A binder for this site faced a problem of mixed chemistry. The target, a nucleotidyl transferase of the AbiEii/AbiGii toxin family from Alphaproteobacteria, presented leucines and phenylalanines interspersed with acidic and basic side chains. Covering such greasy residues means also approaching charges that would otherwise be surrounded by water.

Target sequence: MHPPEVRPVTDAVADTFGFADMQVVAFEDLFGGKLHAAVDRQHPRDLFDVKLLYENEGLTDALFRTFLIYVASSGRPPHELIKPSLSEIDDAFAKEFEGMTVRPVSLSELKDARARLTKDLLARLDDRAMRFLLSLHDAKPDFEVIGLPQAANLPAVRWKLLNLTKLKEQNPEKHTEQRQAIAGLLS

Starting binder, a 92-residue minibinder: SKFRKKLKEKQEELEKLMQKLKKFADDPKELEKLQKKLKKVQDKAIKLLEDNGVDKKTIKRMKLLVKMQEDDNIETAIILLKVFLEFLKANS

The two are predicted to dock like this:
């Protein structure tokens, strides 16, 4: 239902919900991508959108599952998305964002939104989500364990699996180090 | 029905405004006018749904999309408008 553009993640989300409600599919896909941006590039704009989400419904189970699709499609390893190194955002806020919103927002509010998001993502990381993340890293993602069997066919997922296979062949120590970091998220 | 007809009119008006946003992407004065019109039509569409018993969760989500649209660049605003139009379609 995005006539000029069709996004691959949108198709996987639609299949997950069984074609029941395209407004839900569109909303979850939009915010799944914004959550990924908020933990990856960590720009003040992304964090402002996260703040607004938390003023609404916050992180739901459906949105977390959509976020996991974005993790599986990401160029970044899962542990860097779920427990990211916090980027310094003071300069970007002052130069590129402050005063540019209709509703004023402080830097501390954006940092609080980031902290809340990362805490909530980690809190939702249960044994099933962990099994999925480890299976993904092993280049044999078990999308069934998180209820997303159709996501296995996404081109970005296939690209990530090729890169993980290449990593294991060319730098098995780094591949093992990353796997341990992913497993360590639960400890 | 009268509700459906009014809703379809809002959908068509928003679709026309979306095309104008794309057409005038490099004209800041025209974009400002279009975004003001866009917000007015979106607010009226939300009120129409609200007055006709659409659930509060859906209404809050639609209001969130408008808030985000106000504060974003034109390319992102168009993406947010497309999602808003999906909400109108689903509730017509």
């Amino acid at each position: 239902m995005h006539p000029p553009e069709v996004r691959p993640v949108t198709d996987a989300v639609a299949d997950t919900f069984g074609f029941a409600d395209m407004q839900v599919v569109a909303f979850e896909d939009l915010f799944g991508g914004k959550l990924h941006a908020a933990v990856d590039r960590q720009h003040p704009r992304d964090l402002f959108d996260v703040k607004l989400l938390y003023e609404n419904e916050g992180l739901t189970d459906a949105l977390f599952r959509t976020f996991l699709i974005y993790v599986a499609s990401s160029g970044r390893p899962p542990h860097e998305l779920i427990k990211p190194s916090l980027s310094e955002i003071d300069d970007a806020f002052a130069k590129e964002f402050e005063g540019m919103t209709v509703r004023p927002v402080s830097l501390s509010e954006l940092k609080d939104a980031r902290a809340r998001l990362t805490k909530d993502l980690l809190a939702r990381l249960d044994d099933r989500a962990m099994r999925f993340l480890l299976s993904l890293h092993d280049a044999k993602p078990d999308f069934e364990v998180i209820g997303l069997p159709q996501a296995a066919n996404l081109p970005a997922v296939r690209w990530k699996l090729l890169n993980l296979t290449k990593l294991k062949e060319q730098n098995p120590e780094k591949h093992t180090e990353q796997r341990q970091a992913i497993a360590g998220l639960l400890s | 029905s009268k509700f459906r007809k009014k809703l379809k009119e809002k959908q068509e008006e928003l679709e026309k405004l979306m095309q104008k946003l794309k057409k005038f992407a490099d004209d800041p004065k025209e974009l400002e006018k279009l975004q003001k019109k866009l917000k007015k039509v979106q607010d009226k569409a939300i009120k129409l749904l609200e007055d006709n018993g659409v659930d509060k969760k859906t209404i809050k989500r639609m209001k969130l999309l408008v808030k985000m649209q106000e504060d974003d660049n034109i390319e992102t605003a168009i993406i947010l408008l497309k999602v808003f139009l999906e909400f109108l379609k689903a509730n017509s």

All structures and binding outcomes here were computed, and none was measured. At the start, the binder's third helix lay across target F27, F31 and L52 and reached toward R45 and V102, while its fourth helix met target Q23, A26 and L30. Each candidate was made from, and compared with, the best design so far, called the parent.

## Candidate 1: K67A/D72Y

Binder K67 rested against target L52 and R103. Binder D72 formed a salt bridge with target R45 but also sat near the like charge of target D49. With both replaced, the design was a poorer predicted binder and was dropped.

Y72 hydrogen-bonded to target K34 and D49, but A67 made no lasting contact, and binder N91 lost its hydrogen bond to target Q23. The new bonds may not have repaid the lost packing and salt bridge.

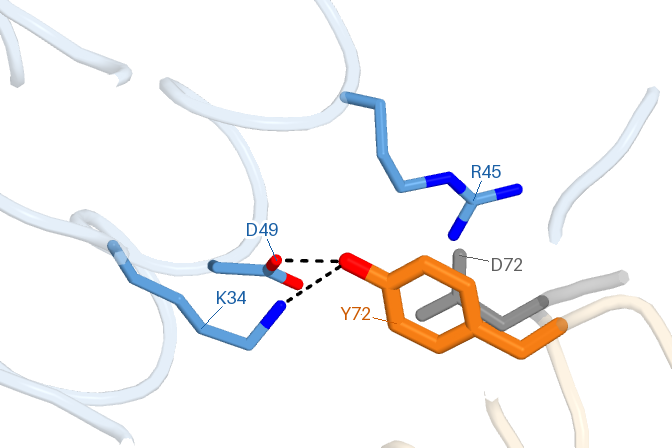
D72Y beside target K34, R45 and D49, with the old side chain in gray, the new one in orange and target residues in blue. In every panel, a dashed line is a polar contact in that particular model; the description keeps to bonds found in a majority of the models.

## Candidate 2: Q11A

Binder Q11, in the first helix, had no consistent contact with the target. Predicted affinity was essentially unchanged, so the parent stayed. Alanine made no contact either, and it suits helices, which probably made the swap harmless.

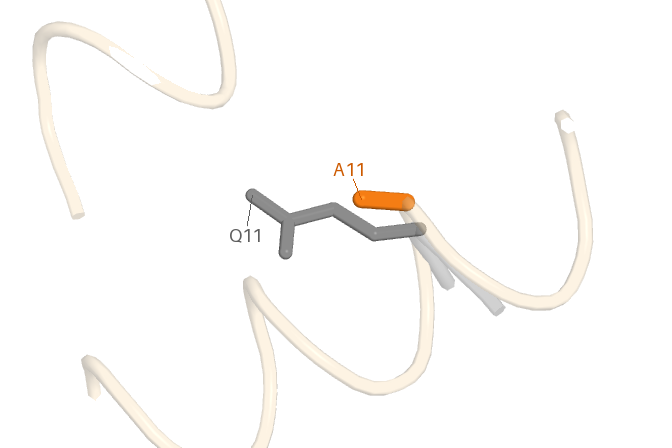
Q11A, with no target residue near enough to draw.

## Candidate 3: D71N

Binder D71, on the third helix, packed against target F48 and T101. It also made a backbone hydrogen bond to target R45 and bonded to the backbone of target V102. The asparagine version was more likely to bind, by the model, and became the parent.

N71 kept the same contacts, so they do not explain the gain. One possibility is that a neutral amide costs less to pull out of water than a carboxylate, while still forming hydrogen bonds.

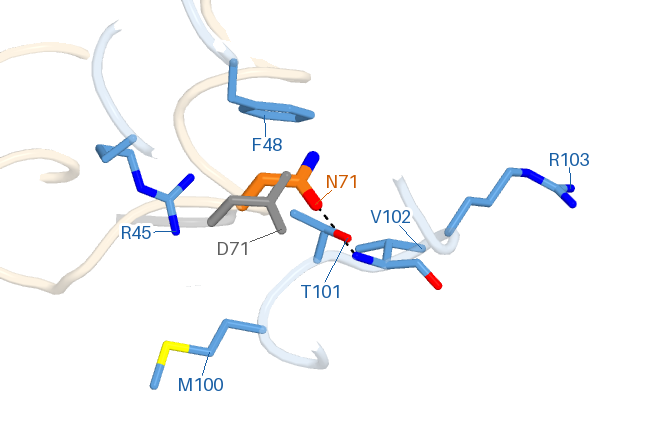
D71N among target R45, F48 and the stretch from M100 to R103.

## Candidate 4: E13Q

Binder E13 was another first-helix residue with no regular partner on the target. The predicted effect was neutral, and the substitution was not kept. Q13 also stayed clear of the interface, so this charge apparently mattered little.

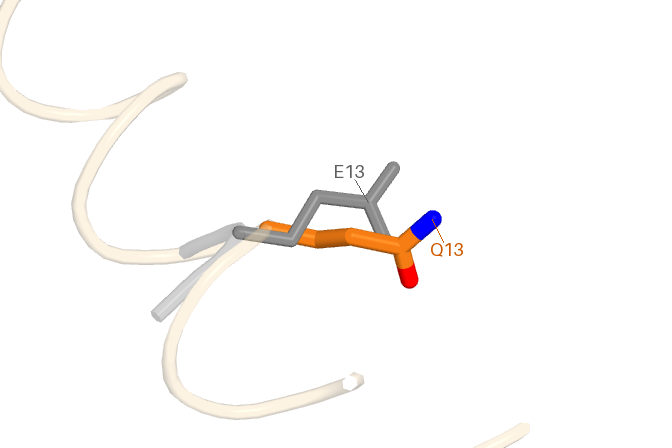
E13Q, with no target residue within drawing range.

## Candidate 5: D72S/S92T

Binder D72 still paired with target R45 next to D49, while S92, the binder's last residue, had no stable contact. This candidate was about as likely to bind as its parent, by the model, and was set aside.

S72 only grazed R45, and T92 stayed free. Binder L65 and I79 picked up target F27 and P8, while binder E70 and N91 lost target V102 and Q23. Giving up the salt bridge may have been offset by relieving repulsion from D49.

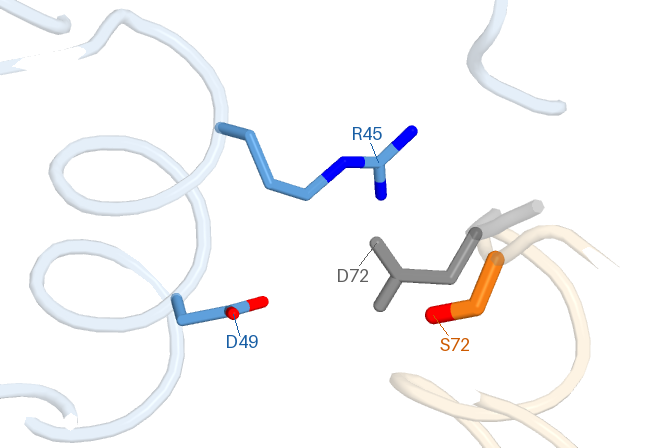
D72S next to target R45 and D49.

## Candidate 6: R61F/A90G

Binder R61 lay against target F27 and formed salt bridges with E28 and E57. Binder A90, on the fourth helix, touched target Q23. Predicted affinity was far lower, and the pair was discarded.

The model could not place this binder with confidence, so its contacts are unknown. Phenylalanine cannot form salt bridges, and glycine tends to loosen a helix, so either could have contributed.

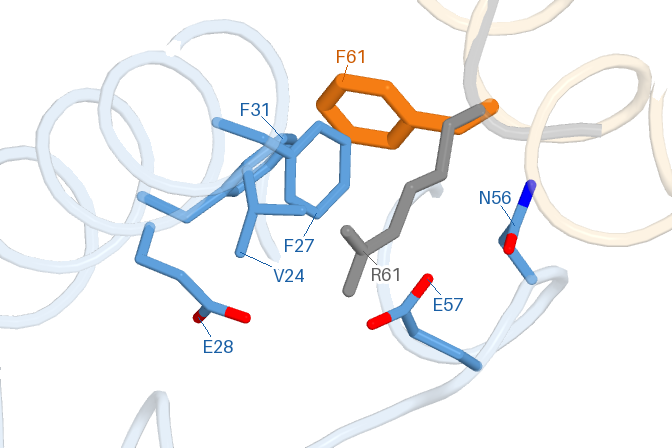
R61F laid onto the parent's pose, near target F27, E28 and E57.

## Candidate 7: N91S

Near the end of the fourth helix, binder N91 hydrogen-bonded to target Q23. Shortening it to serine left predicted affinity about level, and the parent was retained.

S91 had no persistent contact, while binder L65 gained one with target F27. The hydrogen bond was probably worth little, as is common where water can stand in for a partner.

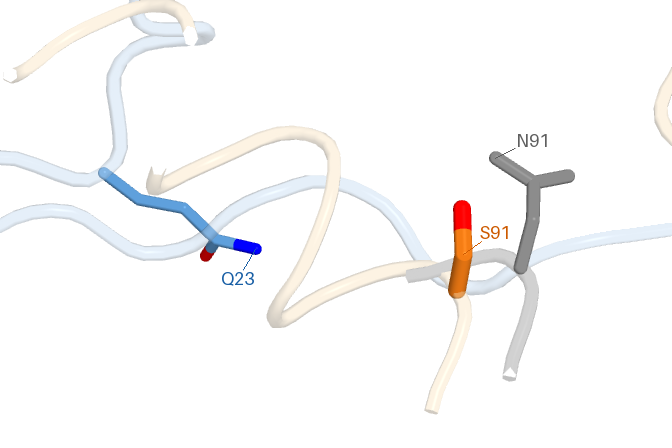
N91S beside target Q23.

## Candidate 8: D72S/L80T

These substitutions replaced binder D72, the partner of target R45, and binder L80, which leaned on target L30 from the fourth helix. The result was a better predicted binder, and both were carried forward.

S72 made no sustained contact, and T80 just brushed L30. However, binder M68 now reached L30, and binder L65 and V83 reached target F27, although binder E86 and N91 lost contacts. A smaller residue at 80 may have let the helices settle against the hydrophobic patch. The neutral result of D72S/S92T hints at a role for L80T, but it was never tested alone.

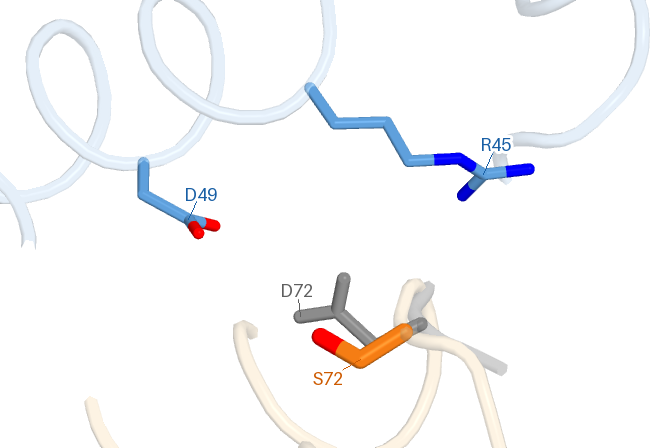
D72S with target R45 and D49.

## Candidate 9: L64I/M68G

Both residues sat at the heart of the third helix's binding face. Binder L64 touched target F27, F31, L52, L53 and N56, and binder M68 touched target L30, F31, K34 and D49. The predicted effect was strongly negative, and neither substitution was kept.

I64 retained only F31 and N56, and G68 scarcely met the target. Binder K60 lost its hydrogen bond to target N56, and N71 lost its bond to target V102. Thinner packing and a helix weakened by glycine were plausible causes.

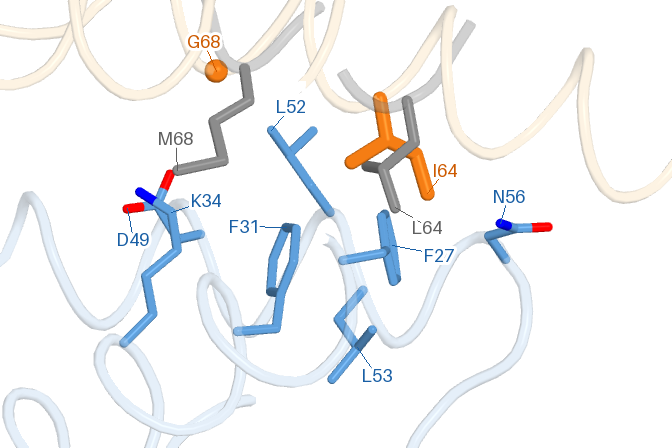
L64I/M68G facing target F27, F31, K34, D49, L52, L53 and N56.

## Candidate 10: R61A

In this parent, binder R61 covered target F27 and paired with target E57. With alanine there, the design was much less likely to bind, by the model, and was rejected.

A61 still touched F27, but the salt bridge was gone. This lone substitution suggested that arginine's charge and reach mattered, which would also fit the result with R61F/A90G.

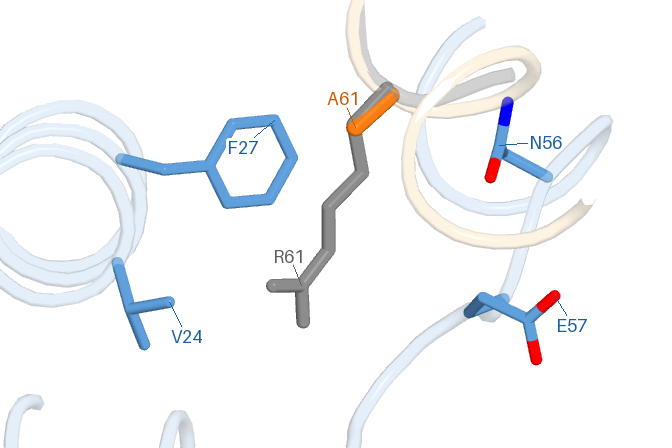
R61A near target V24, F27, N56 and E57.

## Candidate 11: T58F/M68V

Binder T58, on the third helix, had no steady hold on the target, whereas M68 spanned target L30, F31, K34 and D49. Predicted affinity was higher, making this the new parent.

F58 packed against target Q23, and V68 kept F31 and D49, while binder V83 lost target F27. The ring may have added useful buried surface, and valine, unlike glycine, preserved hydrophobic contact at 68. Their separate contributions were not resolved.

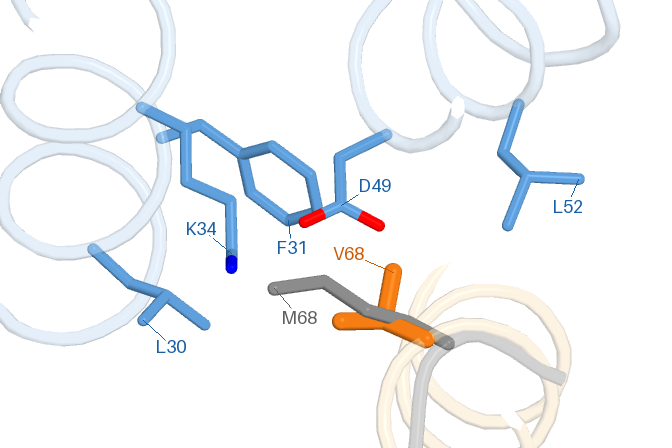
M68V among target L30, F31, K34, D49 and L52.

## Candidate 12: L64I/E86V

Binder L64 still nestled among target F27, F31, L52, L53 and N56, and binder E86 touched target Q23. The candidate was neither a better nor a poorer predicted binder, so the parent remained.

I64 again held only F31 and N56, while V86 met target M22 and A26 and binder F58 added target V24. These gains may have balanced the loss at 64. Alternatively, isoleucine cost little, and glycine did most of the damage in candidate 9.

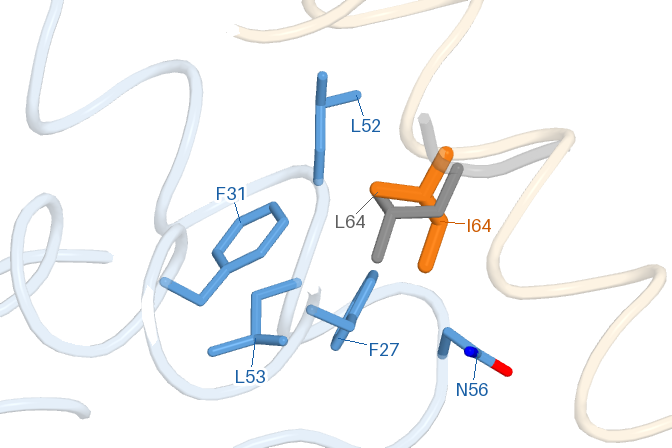
L64I against target F27, F31, L52, L53 and N56.

## Candidate 13: F58D/K89L

Binder F58 rested on target Q23, while K89, on the fourth helix, had no dependable contact. The pair had a large negative predicted effect and went no further.

Neither new residue engaged the target, and the binder shifted, with E70 and N71 losing their hold on the target loop around V102. Trading a ring for a charge probably removed useful packing, though K89L could also have contributed.

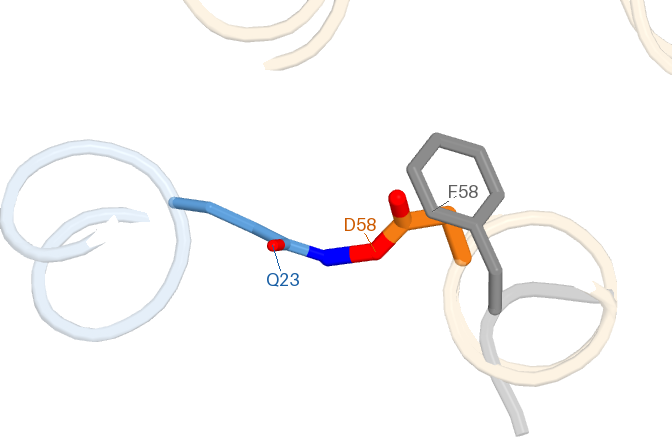
F58D beside target Q23.

## Candidate 14: K60A/V83K

Binder K60 made a backbone hydrogen bond to target N56, and binder V83 sat against target A26 and L30. This was a much poorer predicted binder, and it was not adopted.

A60 kept the backbone bond, while K83 touched only L30. Binder L65 and V68 lost target F27 and F31. A long, charged side chain on a nonpolar surface was the likelier culprit, although it was not isolated.

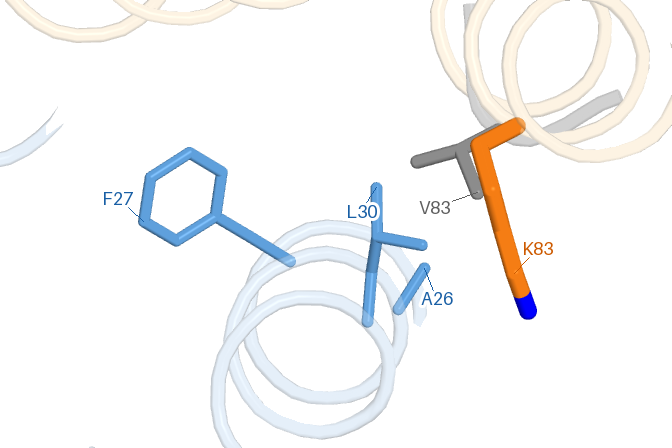
V83K next to target A26, F27 and L30.

## Candidate 15: R61L/V83Y

Binder R61 joined target F27 to the acidic pair E28 and E57, while V83 occupied the surface at target A26 and L30. Predicted affinity came out far lower, leaving the parent in place.

No reliable binding arrangement emerged. Leucine, like alanine and phenylalanine, could not supply the charge at 61, and tyrosine may have been too bulky at 83.

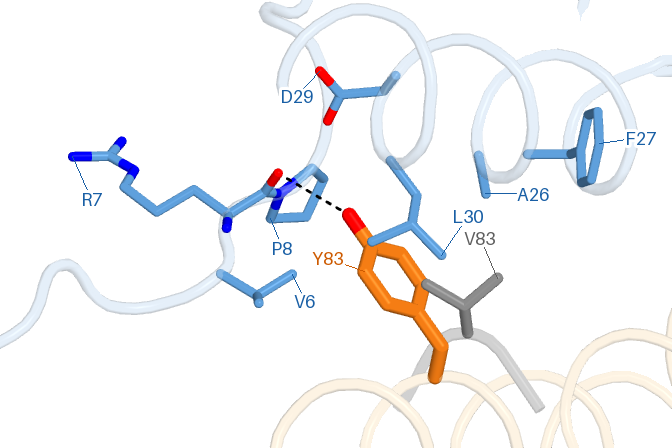
V83Y near target P8, A26, F27, D29 and L30.

## The resulting design

Candidate 11 was the best overall, carrying T58F/M68V/D71N/D72S/L80T. It was a far better predicted binder than the starting design, with a confidently modelled interface.

Final sequence: SKFRKKLKEKQEELEKLMQKLKKFADDPKELEKLQKKLKKVQDKAIKLLEDNGVDKKFIKRMKLLVKVQENSNIETAIITLKVFLEFLKANS

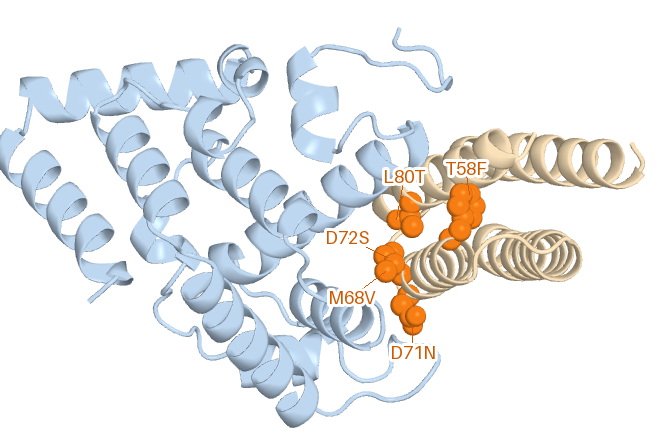
The final complex, with the target in pale blue, the binder in pale orange and side chains that differ from the start as orange spheres.

## What this target wants

The predictions favored hydrophobic binder residues over target F27, L30, F31 and L52: leucine at 64 and 65, valine at 68 and 83, and phenylalanine at 87. Around that core, they favored arginine at binder 61 to meet target E28 and E57, and neutral asparagine at binder 71 beside target F48 and V102. Those preferences at 61 and 71 had the clearest support, from single substitutions. Phenylalanine at binder 58 against target Q23, and small polar residues at binder 72 and 80, were favored only as parts of pairs.

Above all, the predictions argued against removing the arginine at 61. More tentatively, they disfavored glycine in the binding helices, aspartate at 58, and lysine or tyrosine at 83. The substitutions tried at binder 11, 13 and 91 made little predicted difference.